Scientist: The target is a small ubiquitin-related modifier from Lolium: MSGVTSGGGGGDGRMNVKVKGQDGEEVFFRVKGSTRLKKLMNAYCDHKSMRANSFVFLFDGHRINGEQTPGELEMEEGDTIAAMLPQTGG

The starting nanobody, numbered sequentially along its chain, is: QVQLVESGGGLVQPGGSLRLSCAASGFTFSLYTFNWYRQVPGQGLEWVTSIYRRGNRIYADSVKGRFTVSRDNPKSTVSLQMNSLKPEDTGVYYCMAVRRGETREEHWGQGTQVTVSS

Backbone model:
Amino acid sequence: MSGVTSGGGGGDGRMNVKVKGQDGEEVFFRVKGSTRLKKLMNAYCDHKSMRANSFVFLFDGHRINGEQTPGELEMEEGDTIAAMLPQTGG
Amino acid sequence: QVQLVESGGGLVQPGGSLRLSCAASGFTFSLYTFNWYRQVPGQGLEWVTSIYRRGNRIYADSVKGRFTVSRDNPKSTVSLQMNSLKPEDTGVYYCMAVRRGETREEHWGQGTQVTVSS
């Protein structure tokens, strides 16, 4: 993916954002600051062979949603999003 | 040593206003995202709002339009203006600072009580 972003460290306007699962696997995504996070979230679900909306995603101490963008959350190169399965039966 | 100290809580009637403050020390304030959380009696912690390093803000749906978060980097303070308060806003409000990188770092304050009651 290509694009322009204000928060990226690269020269092409995109940044690398990691998604780290509870299993410790880190999956890297290259996104623009204007990319809706649902795109990253859906791609992560596909990578894990899970249905859309299977994970809760956390960033900077709070849950994020798919309508937000890296730019709105001021994400920077190399930032990590935590992916967690929702608690069942609790 | 790292410190976050909340203040400004108190007893207020429904429809009233309070302004909370979070004074930070012991770290480079401008590098952190700040979150406000609240502990409602008998419930878990609830995220209220975040303010990022460049000043972008996000709010929980339950407080949008009523609460405004701000930061003053030179003074190392975060403020939460709470207007149109409701009884369900009652709780202990915590300031929390986060810096993302290879090693996550969280700092929490001790909290300030907000009570909204007639």

How does it sit?

Colleague: All structures and binding effects here are computed, not measured. The binder's CDR2 lies against target Leu73, Glu74 and Glu76. Binder Thr33, Asn35, Val98 and Arg100 surround target Asp60, while framework Tyr37 and Trp47 meet target Gly61 and His62. Each candidate is compared with the reference, the best design so far.

Scientist: Would swapping the reference for Y52E improve our hit?

Colleague: No, a large predicted setback. Binder Tyr52, in CDR2, rests against target Phe59, Asp60, His62, Leu73 and Glu74 and hydrogen-bonds to His62. Glutamate gives no reliable pose, probably because it replaces that ring with a negative charge among acids.

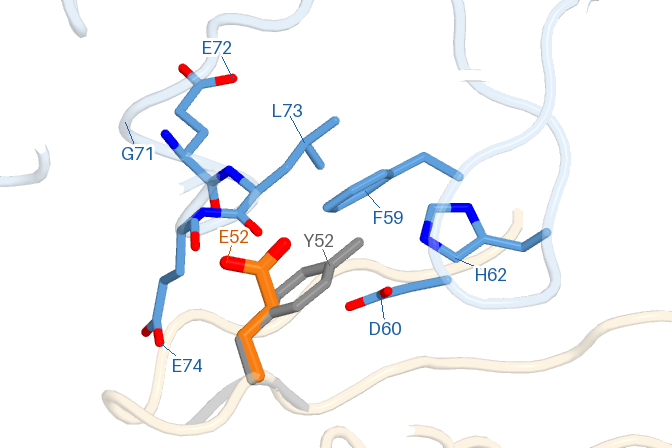
Y52E overlaid on the reference pose near target Phe59, His62 and Leu73, with the old side chain gray, the new orange and target residues blue. These views use one predicted model apiece and draw its polar contacts as dashes; the discussion ignores those that don't recur across predictions.

Scientist: Does E102L make it bind better?

Colleague: No, predicted binding is much worse. The binder's CDR3 Glu102 forms a salt bridge with target Lys18. Leucine cannot, and its placement is uncertain. The lost charge pair or the added greasy side chain could be responsible.

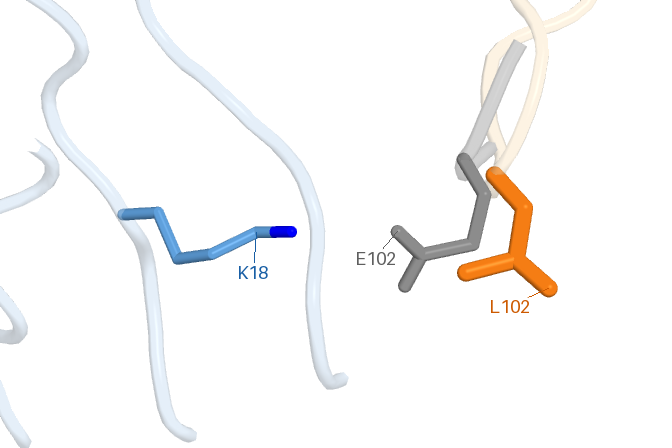
E102L overlaid on the reference pose beside target Lys18.

Scientist: Do G55Y, N56V and I58L together give better affinity?

Colleague: No, far poorer predicted affinity. In CDR2, Gly55 and Asn56 hydrogen-bond to target Glu74 through their backbones, Asn56 also bonds to Gly71, and Ile58 touches Leu73. The candidate finds no dependable fit, and the three mutations cannot be separated.

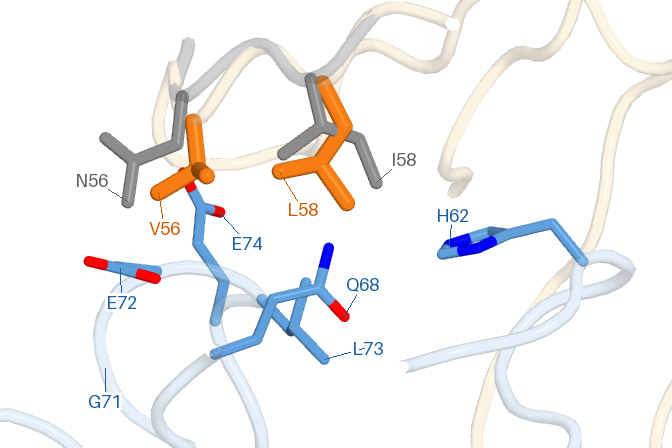
N56V and I58L overlaid on the reference pose near target Gly71, Leu73 and Glu74.

Scientist: Is the N35V, I58L, R100L candidate predicted to be the better binder?

Colleague: No, predicted far worse, with no settled pose. Binder Asn35 in CDR1 bonds to the backbone of target Asp60, and Arg100 in CDR3 pairs with its charge. Hydrophobic replacements can do neither, though the change at 58 may also matter.

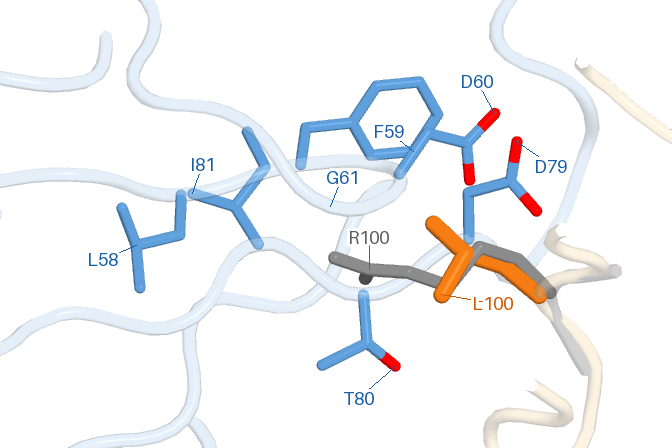
R100L overlaid on the reference pose near target Asp60 and Asp79.

Scientist: Y52Q with R54V binds about as well as the reference. True or false?

Colleague: False; it is predicted to bind much worse, and its position is unresolved. CDR2 loses both the ring at 52 and Arg54's salt bridge to target Glu76. Either could contribute.

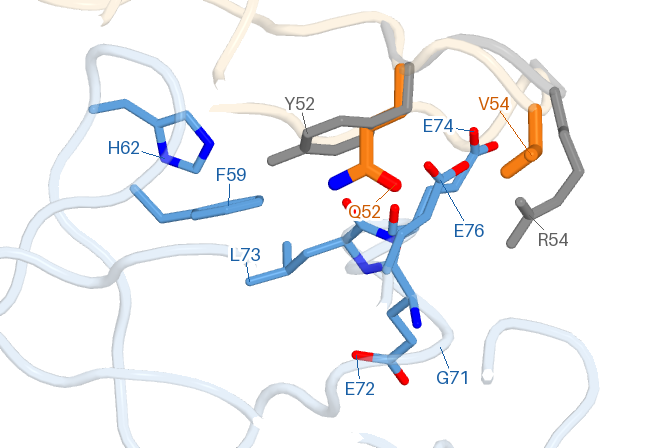
Y52Q and R54V overlaid on the reference pose near target His62, Glu74 and Glu76.

Scientist: Would G55N with M96E be an improvement?

Colleague: No, a predicted setback, without a trustworthy pose. Glycine allows backbone shapes that may help binder position 55 reach target Glu74. Met96, in CDR3, only grazes target Gly61, but glutamate there might bring unwelcome charge near Asp60.

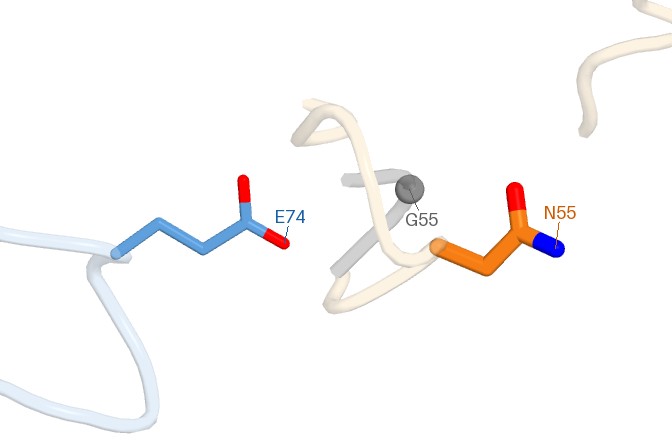
G55N beside target Glu74.

Scientist: Do L31D, Y52F and R54K make it bind better?

Colleague: Yes, predicted binding goes up, and this becomes the reference. Phe52 gives up the hydrogen bond but still lies against target His62, Leu73 and Glu74. Lys54 holds Glu74, without the Glu76 salt bridge in this model. CDR1 position 31 makes no lasting contact either way. Binder Arg100 now touches Glu76, and Gly101's backbone bonds to Asp60. No single mutation can take the credit.

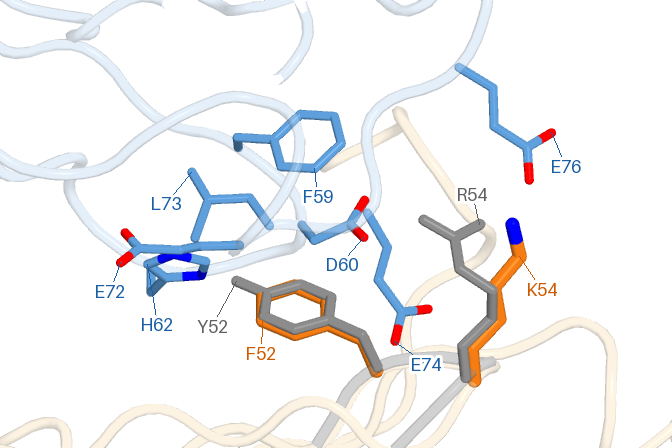
Y52F and R54K near target His62, Leu73, Glu74 and Glu76.

Scientist: Does N56V alone give better affinity?

Colleague: No, much poorer predicted affinity. Valine keeps the Glu74 contacts but loses Asn56's hydrogen bonds to the target backbone at Gly71 and Glu72. Binder Arg53 moves from Glu74 and Glu76 to Asp60, and Ile58 leaves Leu73. The amide seems to hold CDR2 in register.

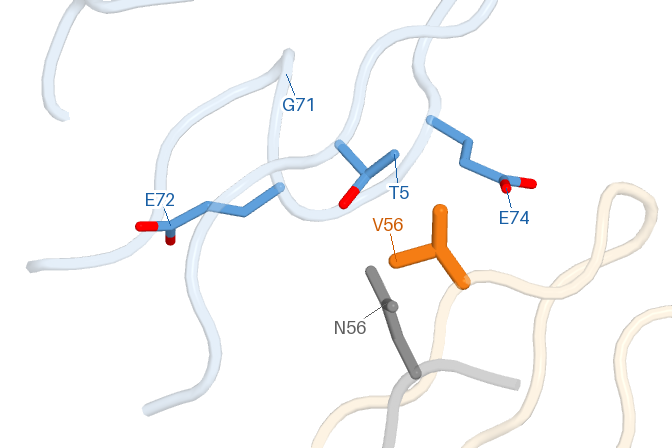
N56V beside target Gly71, Glu72 and Glu74.

Scientist: Is K54N, V98Y, G101K predicted to be better?

Colleague: No, predicted far worse, with no clear docking. Binder Lys54 holds target Glu74, while Val98 and Gly101 fit against Asp60. Larger residues may crowd that loop, although the charge lost at 54 could also count.

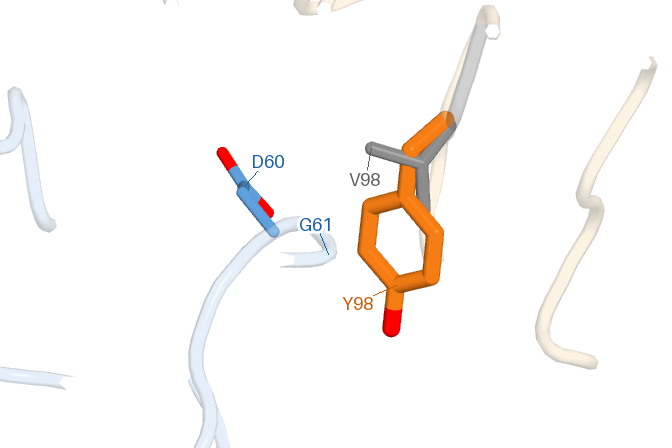
V98Y overlaid on the reference pose beside target Asp60 and Gly61.

Scientist: E102S with E105I binds about as well as the reference. True or false?

Colleague: False; it is predicted to bind better and is carried forward. Both sit in CDR3. In the outgoing reference, Glu102 only brushes target Asp60, as serine does, and neither residue at 105 makes steady contact. Binder Gly101 gains a backbone-to-backbone hydrogen bond with target Thr80. Shedding two negative charges may let the loop approach this acidic surface.

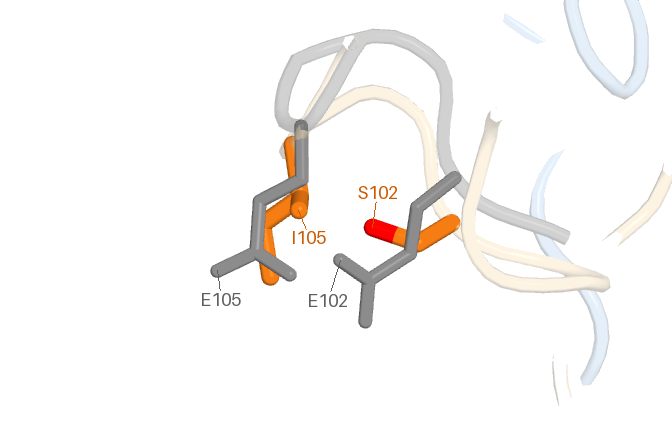
E102S and E105I, with no target residue close enough to draw.

Scientist: Would V98I with S102E be an improvement?

Colleague: No, a large predicted setback. Binder Ile98 touches target Asp60 as valine does, but Glu102 has no steady partner, and the Gly101 bond to Thr80 disappears. That fits a preference for serine at 102, though isoleucine's bulk could contribute.

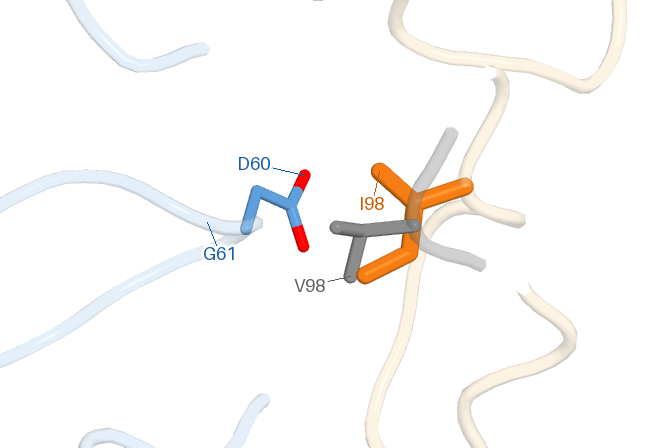
V98I beside target Asp60 and Gly61.

Scientist: Do K54M, N56Y and R100N make it bind better?

Colleague: No, predicted binding falls sharply, and no convincing pose emerges. In the current reference, binder Lys54 pairs with target Glu76, and Arg100 with Glu76 and Asp79. This candidate removes both positive charges along with Asn56's amide.

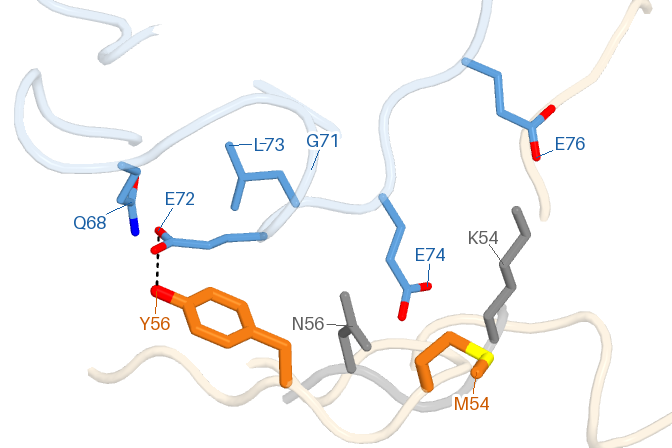
N56Y and K54M near target Gly71, Glu72, Glu74 and Glu76.

Scientist: Does R53E with T103M give better affinity?

Colleague: No, far poorer predicted affinity. CDR2 position 53 keeps its backbone bond to target Glu74, but the salt bridge with Glu76 becomes a meeting of like charges. In CDR3, Thr103 touches target Thr80 and Ala82, whereas methionine touches only Thr80, and Gly101's bond to Thr80 is lost. Both mutations may hurt.

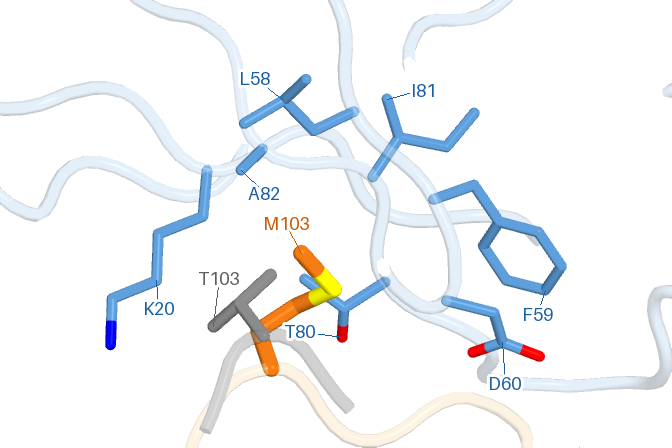
T103M near target Thr80 and Ala82.

Scientist: Is G55N with G101K predicted to be better?

Colleague: No, predicted much worse. Binder Asn55 keeps the backbone bond to target Glu74, but Lys101 loses glycine's bonds to Asp60 and Thr80. That points toward 101 without isolating it: a side chain may prevent close approach, even with a complementary charge.

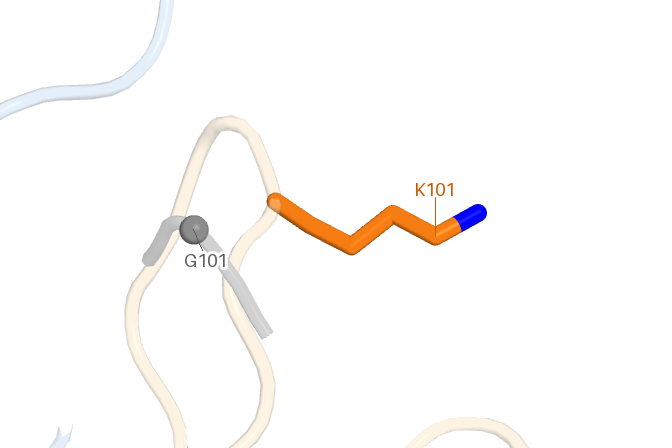
G101K with the old binder overlaid on the new pose and no target residue close enough to draw.

Scientist: R99L, G101L, T103F binds about as well as the reference. True or false?

Colleague: False; it is predicted to bind far worse and has no secure placement. Binder Arg99 hardly reaches target Asp60, but Gly101 and Thr103 lie against the strand at Thr80. Bulky replacements plausibly obstruct that fit.

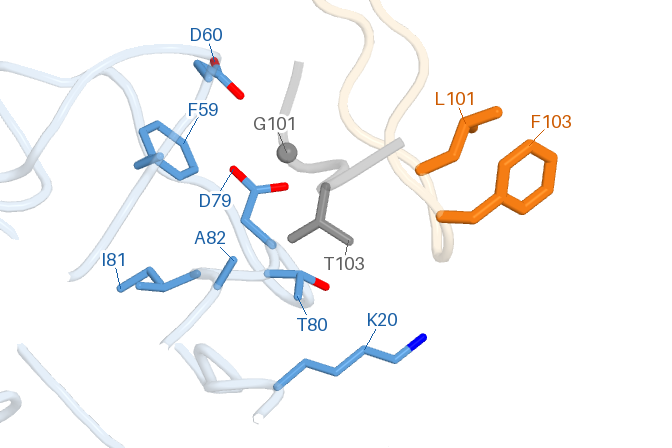
G101L and T103F overlaid on the reference pose near target Asp60, Thr80 and Ala82.

Scientist: Would F52E be an improvement?

Colleague: No, a large predicted setback. Binder Phe52 covers target Phe59, His62, Leu73 and Glu74, and glutamate again leaves the pose uncertain. Since phenylalanine serves here, the ring appears to matter more than tyrosine's hydroxyl.

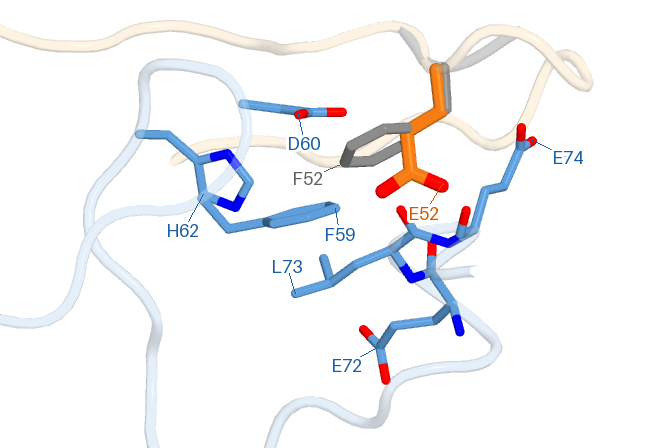
F52E overlaid on the reference pose near target Phe59, His62, Leu73 and Glu74.

Scientist: Does R53P make it bind better?

Colleague: Yes, predicted binding goes up, and it becomes the reference. Proline gives up Arg53's backbone bond to target Glu74 and salt bridge to Glu76, only skimming Glu74, while binder Phe52 gains contact with Asp60. The contacts do not readily explain the gain; proline may stiffen CDR2 in a useful shape.

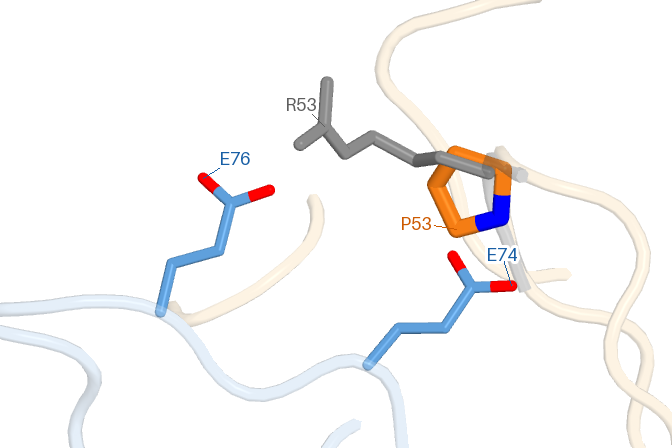
R53P beside target Glu74 and Glu76.

Scientist: Which design is best overall?

Colleague: That one, carrying L31D, Y52F, R53P, R54K, E102S and E105I. It is predicted to bind far better than the start, with a confidently modelled interface.

Its sequence is: QVQLVESGGGLVQPGGSLRLSCAASGFTFSDYTFNWYRQVPGQGLEWVTSIFPKGNRIYADSVKGRFTVSRDNPKSTVSLQMNSLKPEDTGVYYCMAVRRGSTRIEHWGQGTQVTVSS

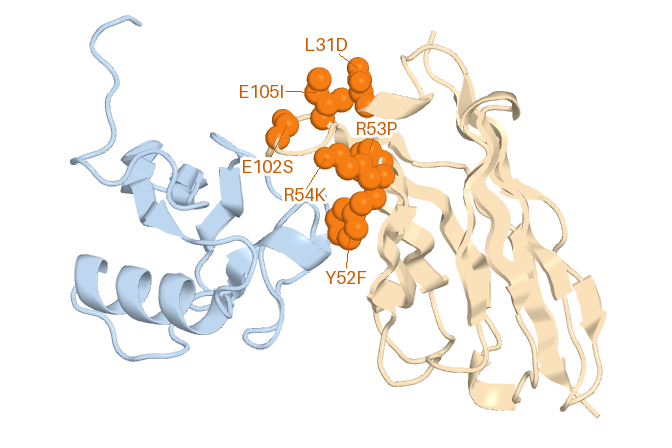
The final complex, with the target pale blue, the binder pale orange and side chains that differ from the start as orange spheres.

Scientist: What does this target want from a binder?

Colleague: The predictions favor an aromatic ring at binder position 52, against target Phe59, His62 and Leu73, and asparagine at 56 to bond with the backbone of Gly71 and Glu72. Binder positions 54 to 56 hold target Glu74 through their backbones, and proline suits 53. Thr33, Asn35 and Val98 stay around target Asp60, with Lys54 and Arg100 supplying positive charge for Glu76 and Asp79. Beside the Thr80 strand, the favored CDR3 has small residues: Gly101, Ser102 and Thr103.

They disfavor glutamate at 52, valine at 56 and leucine at 102. Less certainly, because those mutations come in groups, they argue against bulk at 55, 98, 101 and 103, and against added negative charge facing this acidic surface.